# Side-chain swaps in a nanobody against an HK97 gp10 family protein

The target is an HK97 gp10 family phage protein from Candidatus Bathyarchaeota archaeon.

Target sequence: MNSTAKQRRKEKDWRGRQKDMSVEVGLEVIGVEELKAKLEQLDSSLKRKVSEKLAEIGNLIKKRARQLAPVRTGRLRASIYSQLVNWTLTIGASAPCARYLEFGTRWIRPRHFLLNAIGENLAKIDGTIRAAVYSAVSEAKT

Starting nanobody (VHH), numbered sequentially along the chain: QVQLQESGGGLVQPGGSLRLSCAASGTILKPLILGWYRQAPGKERELVASIDIEGGTDYAESVEGRFTISRDNVKNTLYLQMNSLKPEDTAMYYCRDKYRDSWGQGTQVTVSS

All structures and binding effects described here are computed predictions, and none has been measured.

## 1. G26S

With G26S, the binder likely ranks alongside the starting design, which remains the baseline. In CDR1, G26 makes a backbone hydrogen bond to target R130, whereas serine finds no lasting partner. The binder also shifts its pose, which may offset the loss.

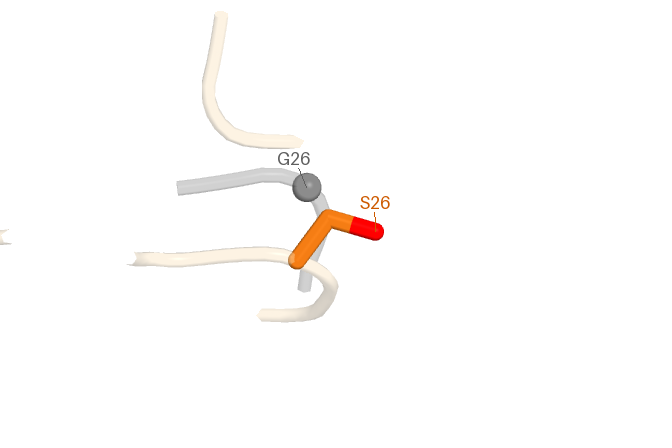
G26S, with the old side chain gray and the new one orange; target residues, blue in close-ups, are too distant to appear here. Here and below, any dashes link polar atoms that lie close in one sampled model; the text follows the consensus of the predictions, so the two can differ.

## 2. G26D/I33F

Bearing G26D/I33F, the binder is predicted to bind more strongly. D26 forms a salt bridge with target R130, where glycine offers only a backbone hydrogen bond. Farther along CDR1, F33 lies against target H112, replacing isoleucine's contact with target L115, and the pose moves. Charge pairing and aromatic packing are both plausible gains, but neither can be credited alone. This mutant becomes the baseline.

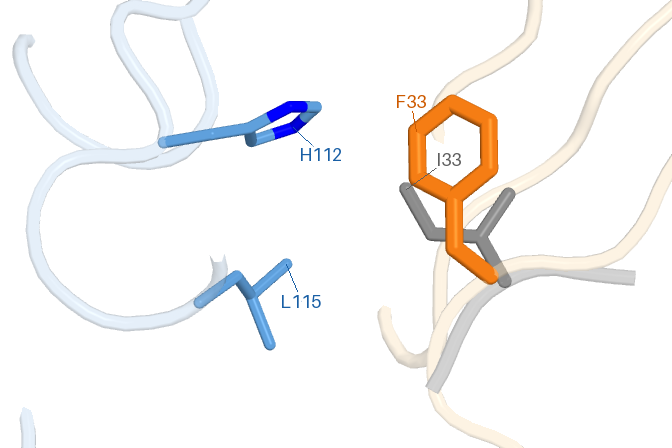
The I33F swap beside target H112 and L115.

## 3. P31L

The P31L mutant's modelled grip is tighter than before, and the swap is carried forward. Neither residue at this CDR1 position keeps a steady hold on the target, but its neighbours change partners. Binder I28, L29 and K30 gain contacts with target D126, L122 and E28, respectively. Meanwhile, I28 leaves target L35, and binder D58 loses a salt bridge with target R109. Removing proline's backbone constraint may let the loop settle more favorably.

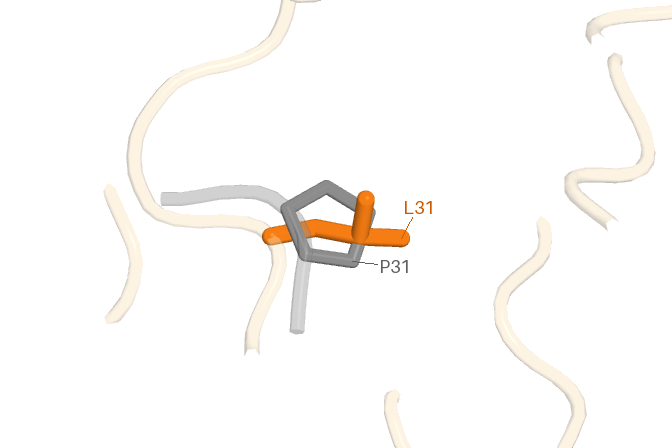
P31L, with no target residue near enough to draw.

## 4. L32P

Placed in the baseline, L32P shifts predicted binding sharply for the worse. L32, in CDR1, rests on the hydrophobic target residues L115, I118 and L122, and proline fails to reach I118. Binder F33 and I53 pick up target L115, while binder Y99 trades it for target E120. The shorter residue probably covers this helical surface poorly and may also distort the loop.

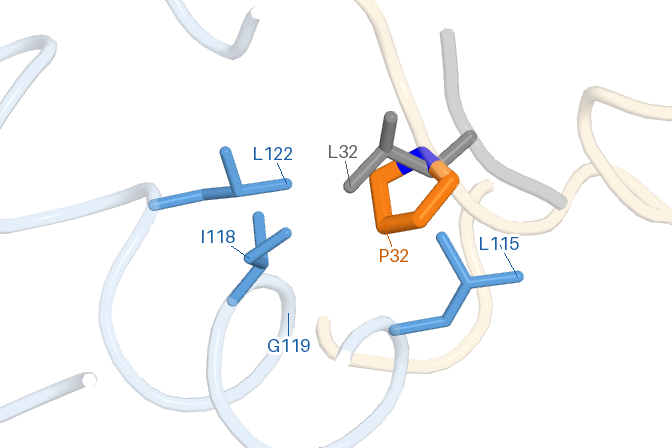
L32P with target L115, I118, G119 and L122.

## 5. I53T

Relative to the baseline, I53T is expected to bind far worse. Isoleucine in CDR2 sits against target F103, whereas threonine only grazes target L27, F103 and L115. Elsewhere, binder I28 and K30 gain contacts with target L35 and G31, and binder D26 loses a backbone hydrogen bond that it makes to target R130 in the baseline. A smaller, more polar side chain seems ill suited to the nonpolar surface around F103.

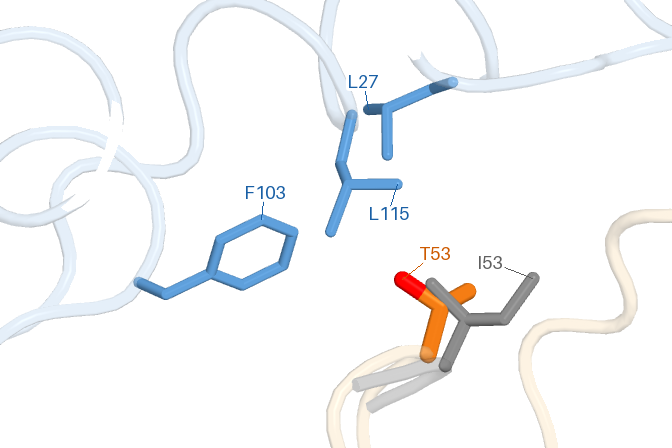
I53T near target L27, F103 and L115.

## 6. I28Q

With I28Q, the binder likely ranks far below the baseline. I28, in CDR1, nestles against target D126, I129 and R130, while glutamine merely brushes target V32, L35, D126 and R130. The backbone hydrogen bond from binder D26 disappears too, as does the packing of binder Y99 on target L115 and binder R100 on target L122. Isoleucine may be a hydrophobic anchor that steadies even distant contacts.

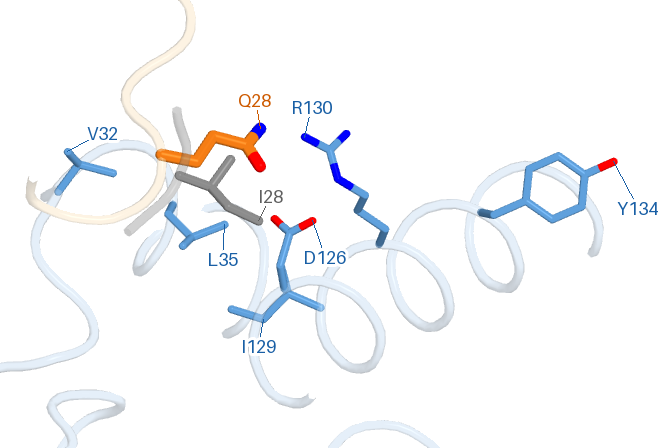
I28Q among target V32, L35, D126, I129, R130 and Y134.

## 7. E54R

Bearing E54R, the binder is expected to bind much less strongly. E54, in CDR2, forms a salt bridge with target R99 and leans on target F103. The mutant cannot be placed reliably on the target, so its contacts are unknown. Repulsion is a reasonable inference, since the swap puts a positive charge where the target presents an arginine.

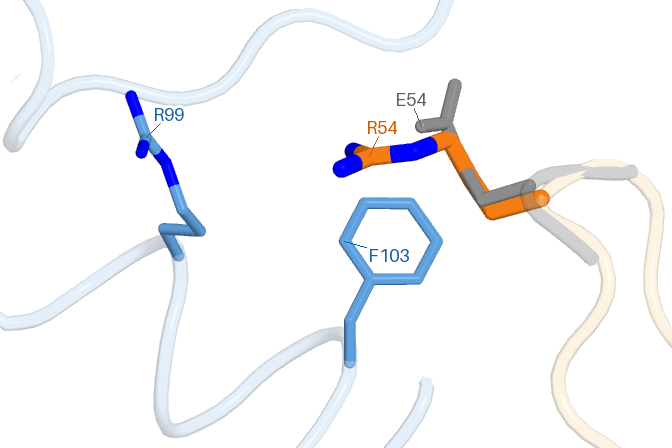
E54R with target R99 and F103.

## 8. L29I/Y99R

The L29I/Y99R mutant's predicted grip is far looser than the baseline's. Binder L29 contacts target I30, L122, I125 and D126. Binder Y99, in CDR3, lies along target L115, N116 and G119 and hydrogen-bonds to N116. No dependable pose emerges after the swaps. Branching nearer the backbone at position 29, replacing a ring with a charge at position 99, or both could be responsible.

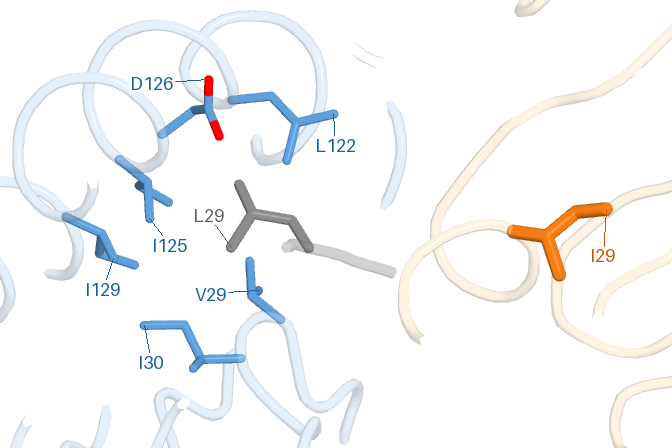
L29I, overlaid on the earlier design's pose, with target V29, I30, L122, I125, D126 and I129.

## 9. D26E/E54R

Introduced into the baseline, D26E/E54R shifts computed binding very unfavorably. The original acids pair with target R130 and R99, respectively, and the mutant's placement is uncertain. E54R alone already causes a large predicted loss, so this result says little about lengthening the acid at binder position 26.

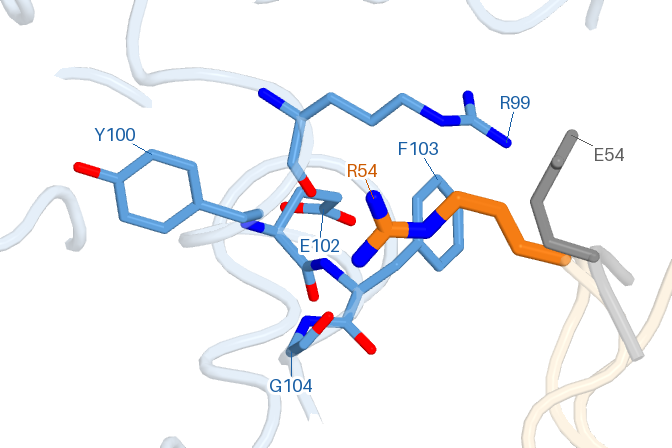
E54R, overlaid on the earlier design's pose, with target R99, Y100, E102, F103 and G104.

## 10. K30R

Relative to the baseline, K30R is predicted to bind worse. K30, in CDR1, packs against target E28, forms a salt bridge with it, and shares a backbone hydrogen bond with target V29. Arginine retains only the salt bridge and adds a contact with target G31. Preserving the charge pair is evidently not enough, though the contacts do not establish what causes the decline.

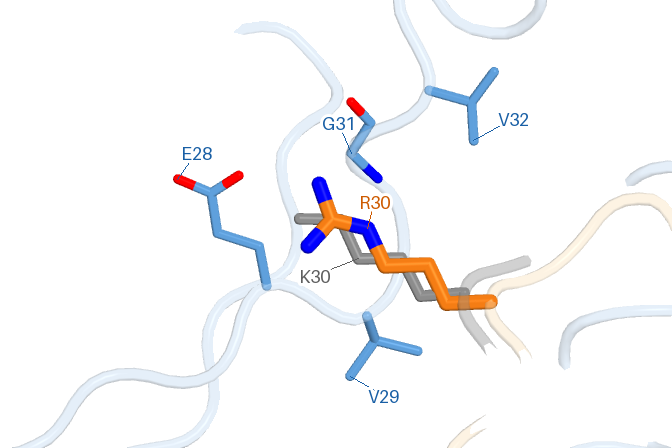
K30R beside target E28, V29, G31 and V32.

## 11. R100Y

With R100Y, the binder likely falls far below the baseline. Both side chains at this CDR3 position touch target L122, but neighbouring binder Y99 loses its contact with target L115. A second bulky ring may disturb Y99, although the contacts alone hardly explain so large a drop.

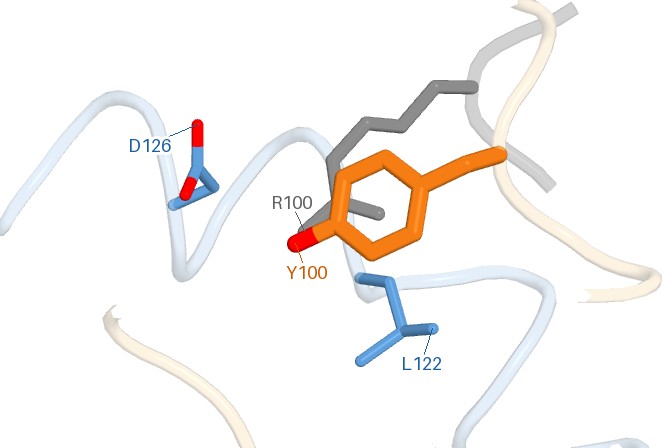
R100Y with target L122 and D126.

## 12. E54V

Bearing E54V, the binder is predicted to bind less strongly. Valine preserves the contact with target F103 but cannot form the salt bridge with target R99. Removing the negative charge costs less than reversing it with E54R, which supports an electrostatic role for this position.

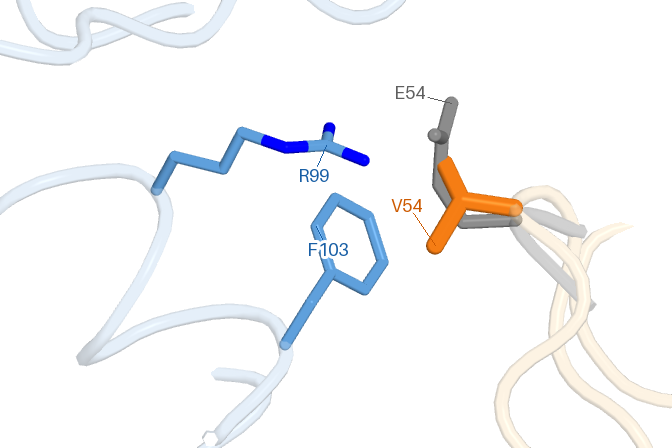
E54V next to target R99 and F103.

## 13. I28A/Y99F

The I28A/Y99F mutant's computed grip is much looser than the baseline's, and it has no trustworthy pose. Alanine removes most of the side chain that meets target D126, I129 and R130. Phenylalanine keeps a ring but lacks tyrosine's hydroxyl, a likely source of the hydrogen bond to target N116. The result agrees with the sensitivity seen in I28Q, but the swaps' effects cannot be separated.

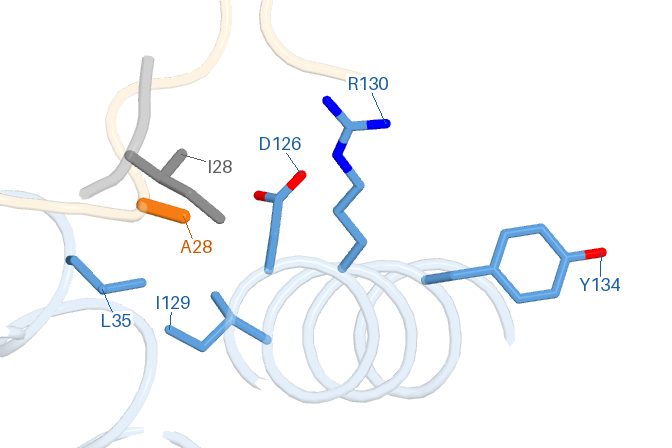
I28A among target L35, D126, I129, R130 and Y134.

## 14. K30P

Placed in the baseline, K30P shifts predicted binding favorably, and this mutant becomes the new baseline. Proline gives up lysine's packing and salt bridge with target E28 and its backbone hydrogen bond with target V29, resting against V29 instead. Its ring may hold CDR1 in a useful shape while supplying nonpolar contact. Exposed salt bridges often contribute little because water competes for both charges, which could make this one expendable.

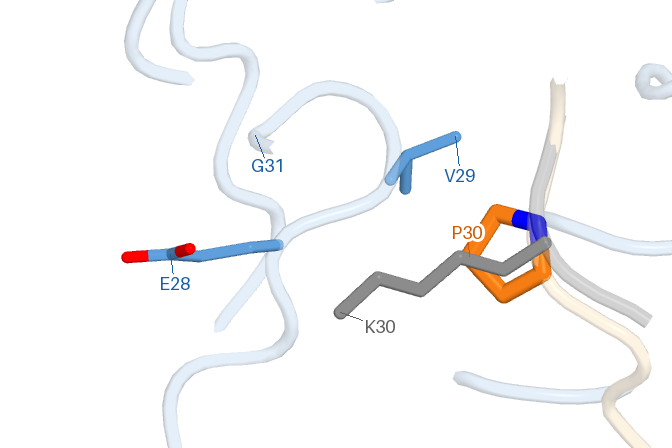
K30P beside target E28, V29 and G31.

## 15. L32F

Relative to the baseline, L32F is predicted to bind about the same, so leucine stays. Phenylalanine maintains the contacts with target L115, I118 and L122 and also reaches target V29, while binder P30 loses its own contact with V29. The site appears to accept a larger hydrophobic group without rewarding it.

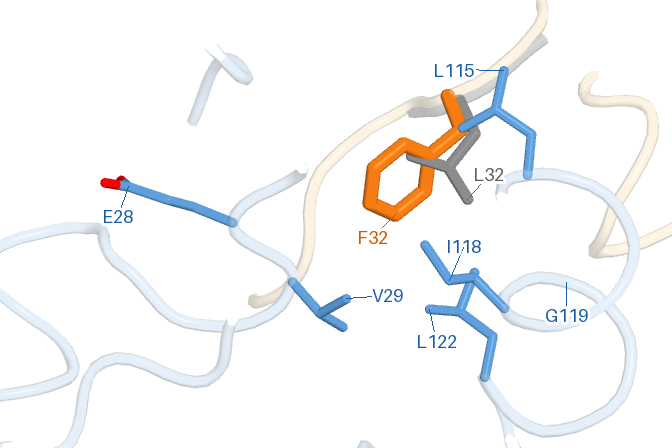
L32F with target E28, V29, L115, I118, G119 and L122.

## 16. L29F

With L29F, the binder likely ranks far beneath the baseline. Leucine fits against target L122, I125 and D126. Phenylalanine keeps L122 and D126 but misses I125, and binder D52 no longer packs against target H112. Shape seems to matter here: a broad, flat ring may be unable to sit where leucine's forked tip does.

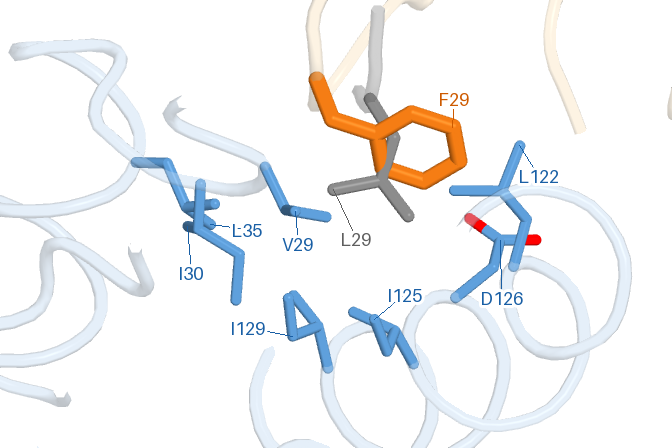
L29F among target V29, I30, L35, L122, I125, D126 and I129.

## 17. L32E

Bearing L32E, the binder is expected to bind far less strongly. Leucine covers target L115, I118 and L122, whereas the glutamate mutant yields no reliable arrangement. Burying a charge on this patch would probably be costly. Together with L32P and L32F, this suggests a need for a sizeable nonpolar side chain.

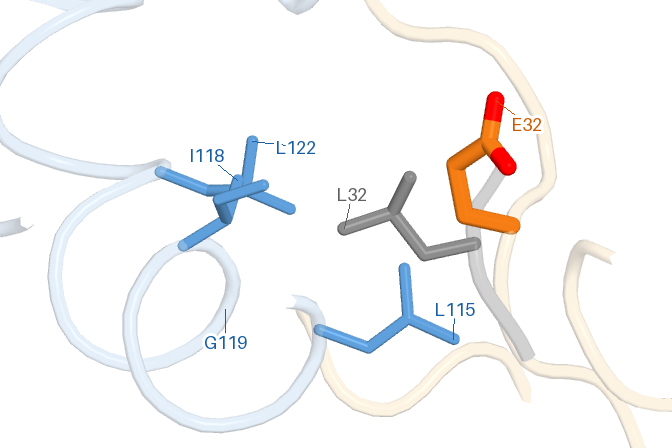
L32E, overlaid on the earlier design's pose, with target L115, I118, G119 and L122.

## The resulting design

The best design carries G26D/K30P/P31L/I33F. It is predicted to bind far better than the starting nanobody, and its interface is modelled with confidence.

Final sequence: QVQLQESGGGLVQPGGSLRLSCAASDTILPLLFLGWYRQAPGKERELVASIDIEGGTDYAESVEGRFTISRDNVKNTLYLQMNSLKPEDTAMYYCRDKYRDSWGQGTQVTVSS

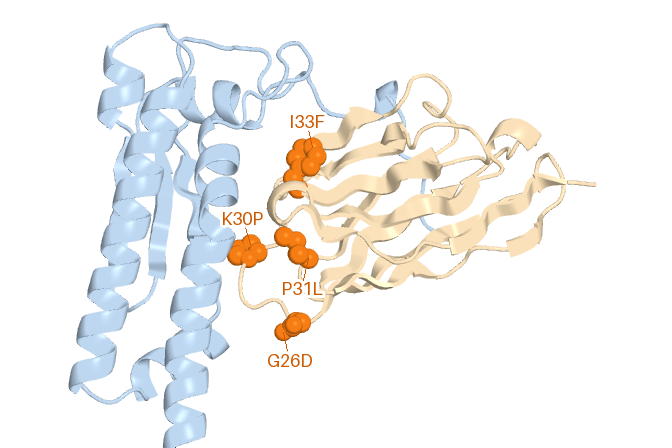
The whole final complex, with the target pale blue, the binder pale orange and the side chains that differ from the start as orange spheres.

## What this target wants from a binder

The predictions favor a hydrophobic CDR1 laid against the target's helical surface from L115 to R130. Binder position 28 does best with isoleucine and position 29 with leucine, while position 32 accepts leucine or phenylalanine. Between them, proline is favored at 30 and leucine at 31, possibly through their effects on loop shape.

Around this core, the predictions favor an acid at binder position 54, facing target R99, and a nonpolar I53 against target F103. Binder D26 and F33, which meet target R130 and H112, are supported only as a pair. In CDR3, R100 is preferred to tyrosine beside target L122. Binder Y99 is worth retaining against target L115 and N116, though it is never changed alone.

The swaps to avoid, as modelled, are polar or charged residues at the hydrophobic anchors (I28Q, L32E, I53T), proline at 32, aromatic rings at 29 or 100, arginine at 30, and loss or, above all, reversal of the negative charge at 54.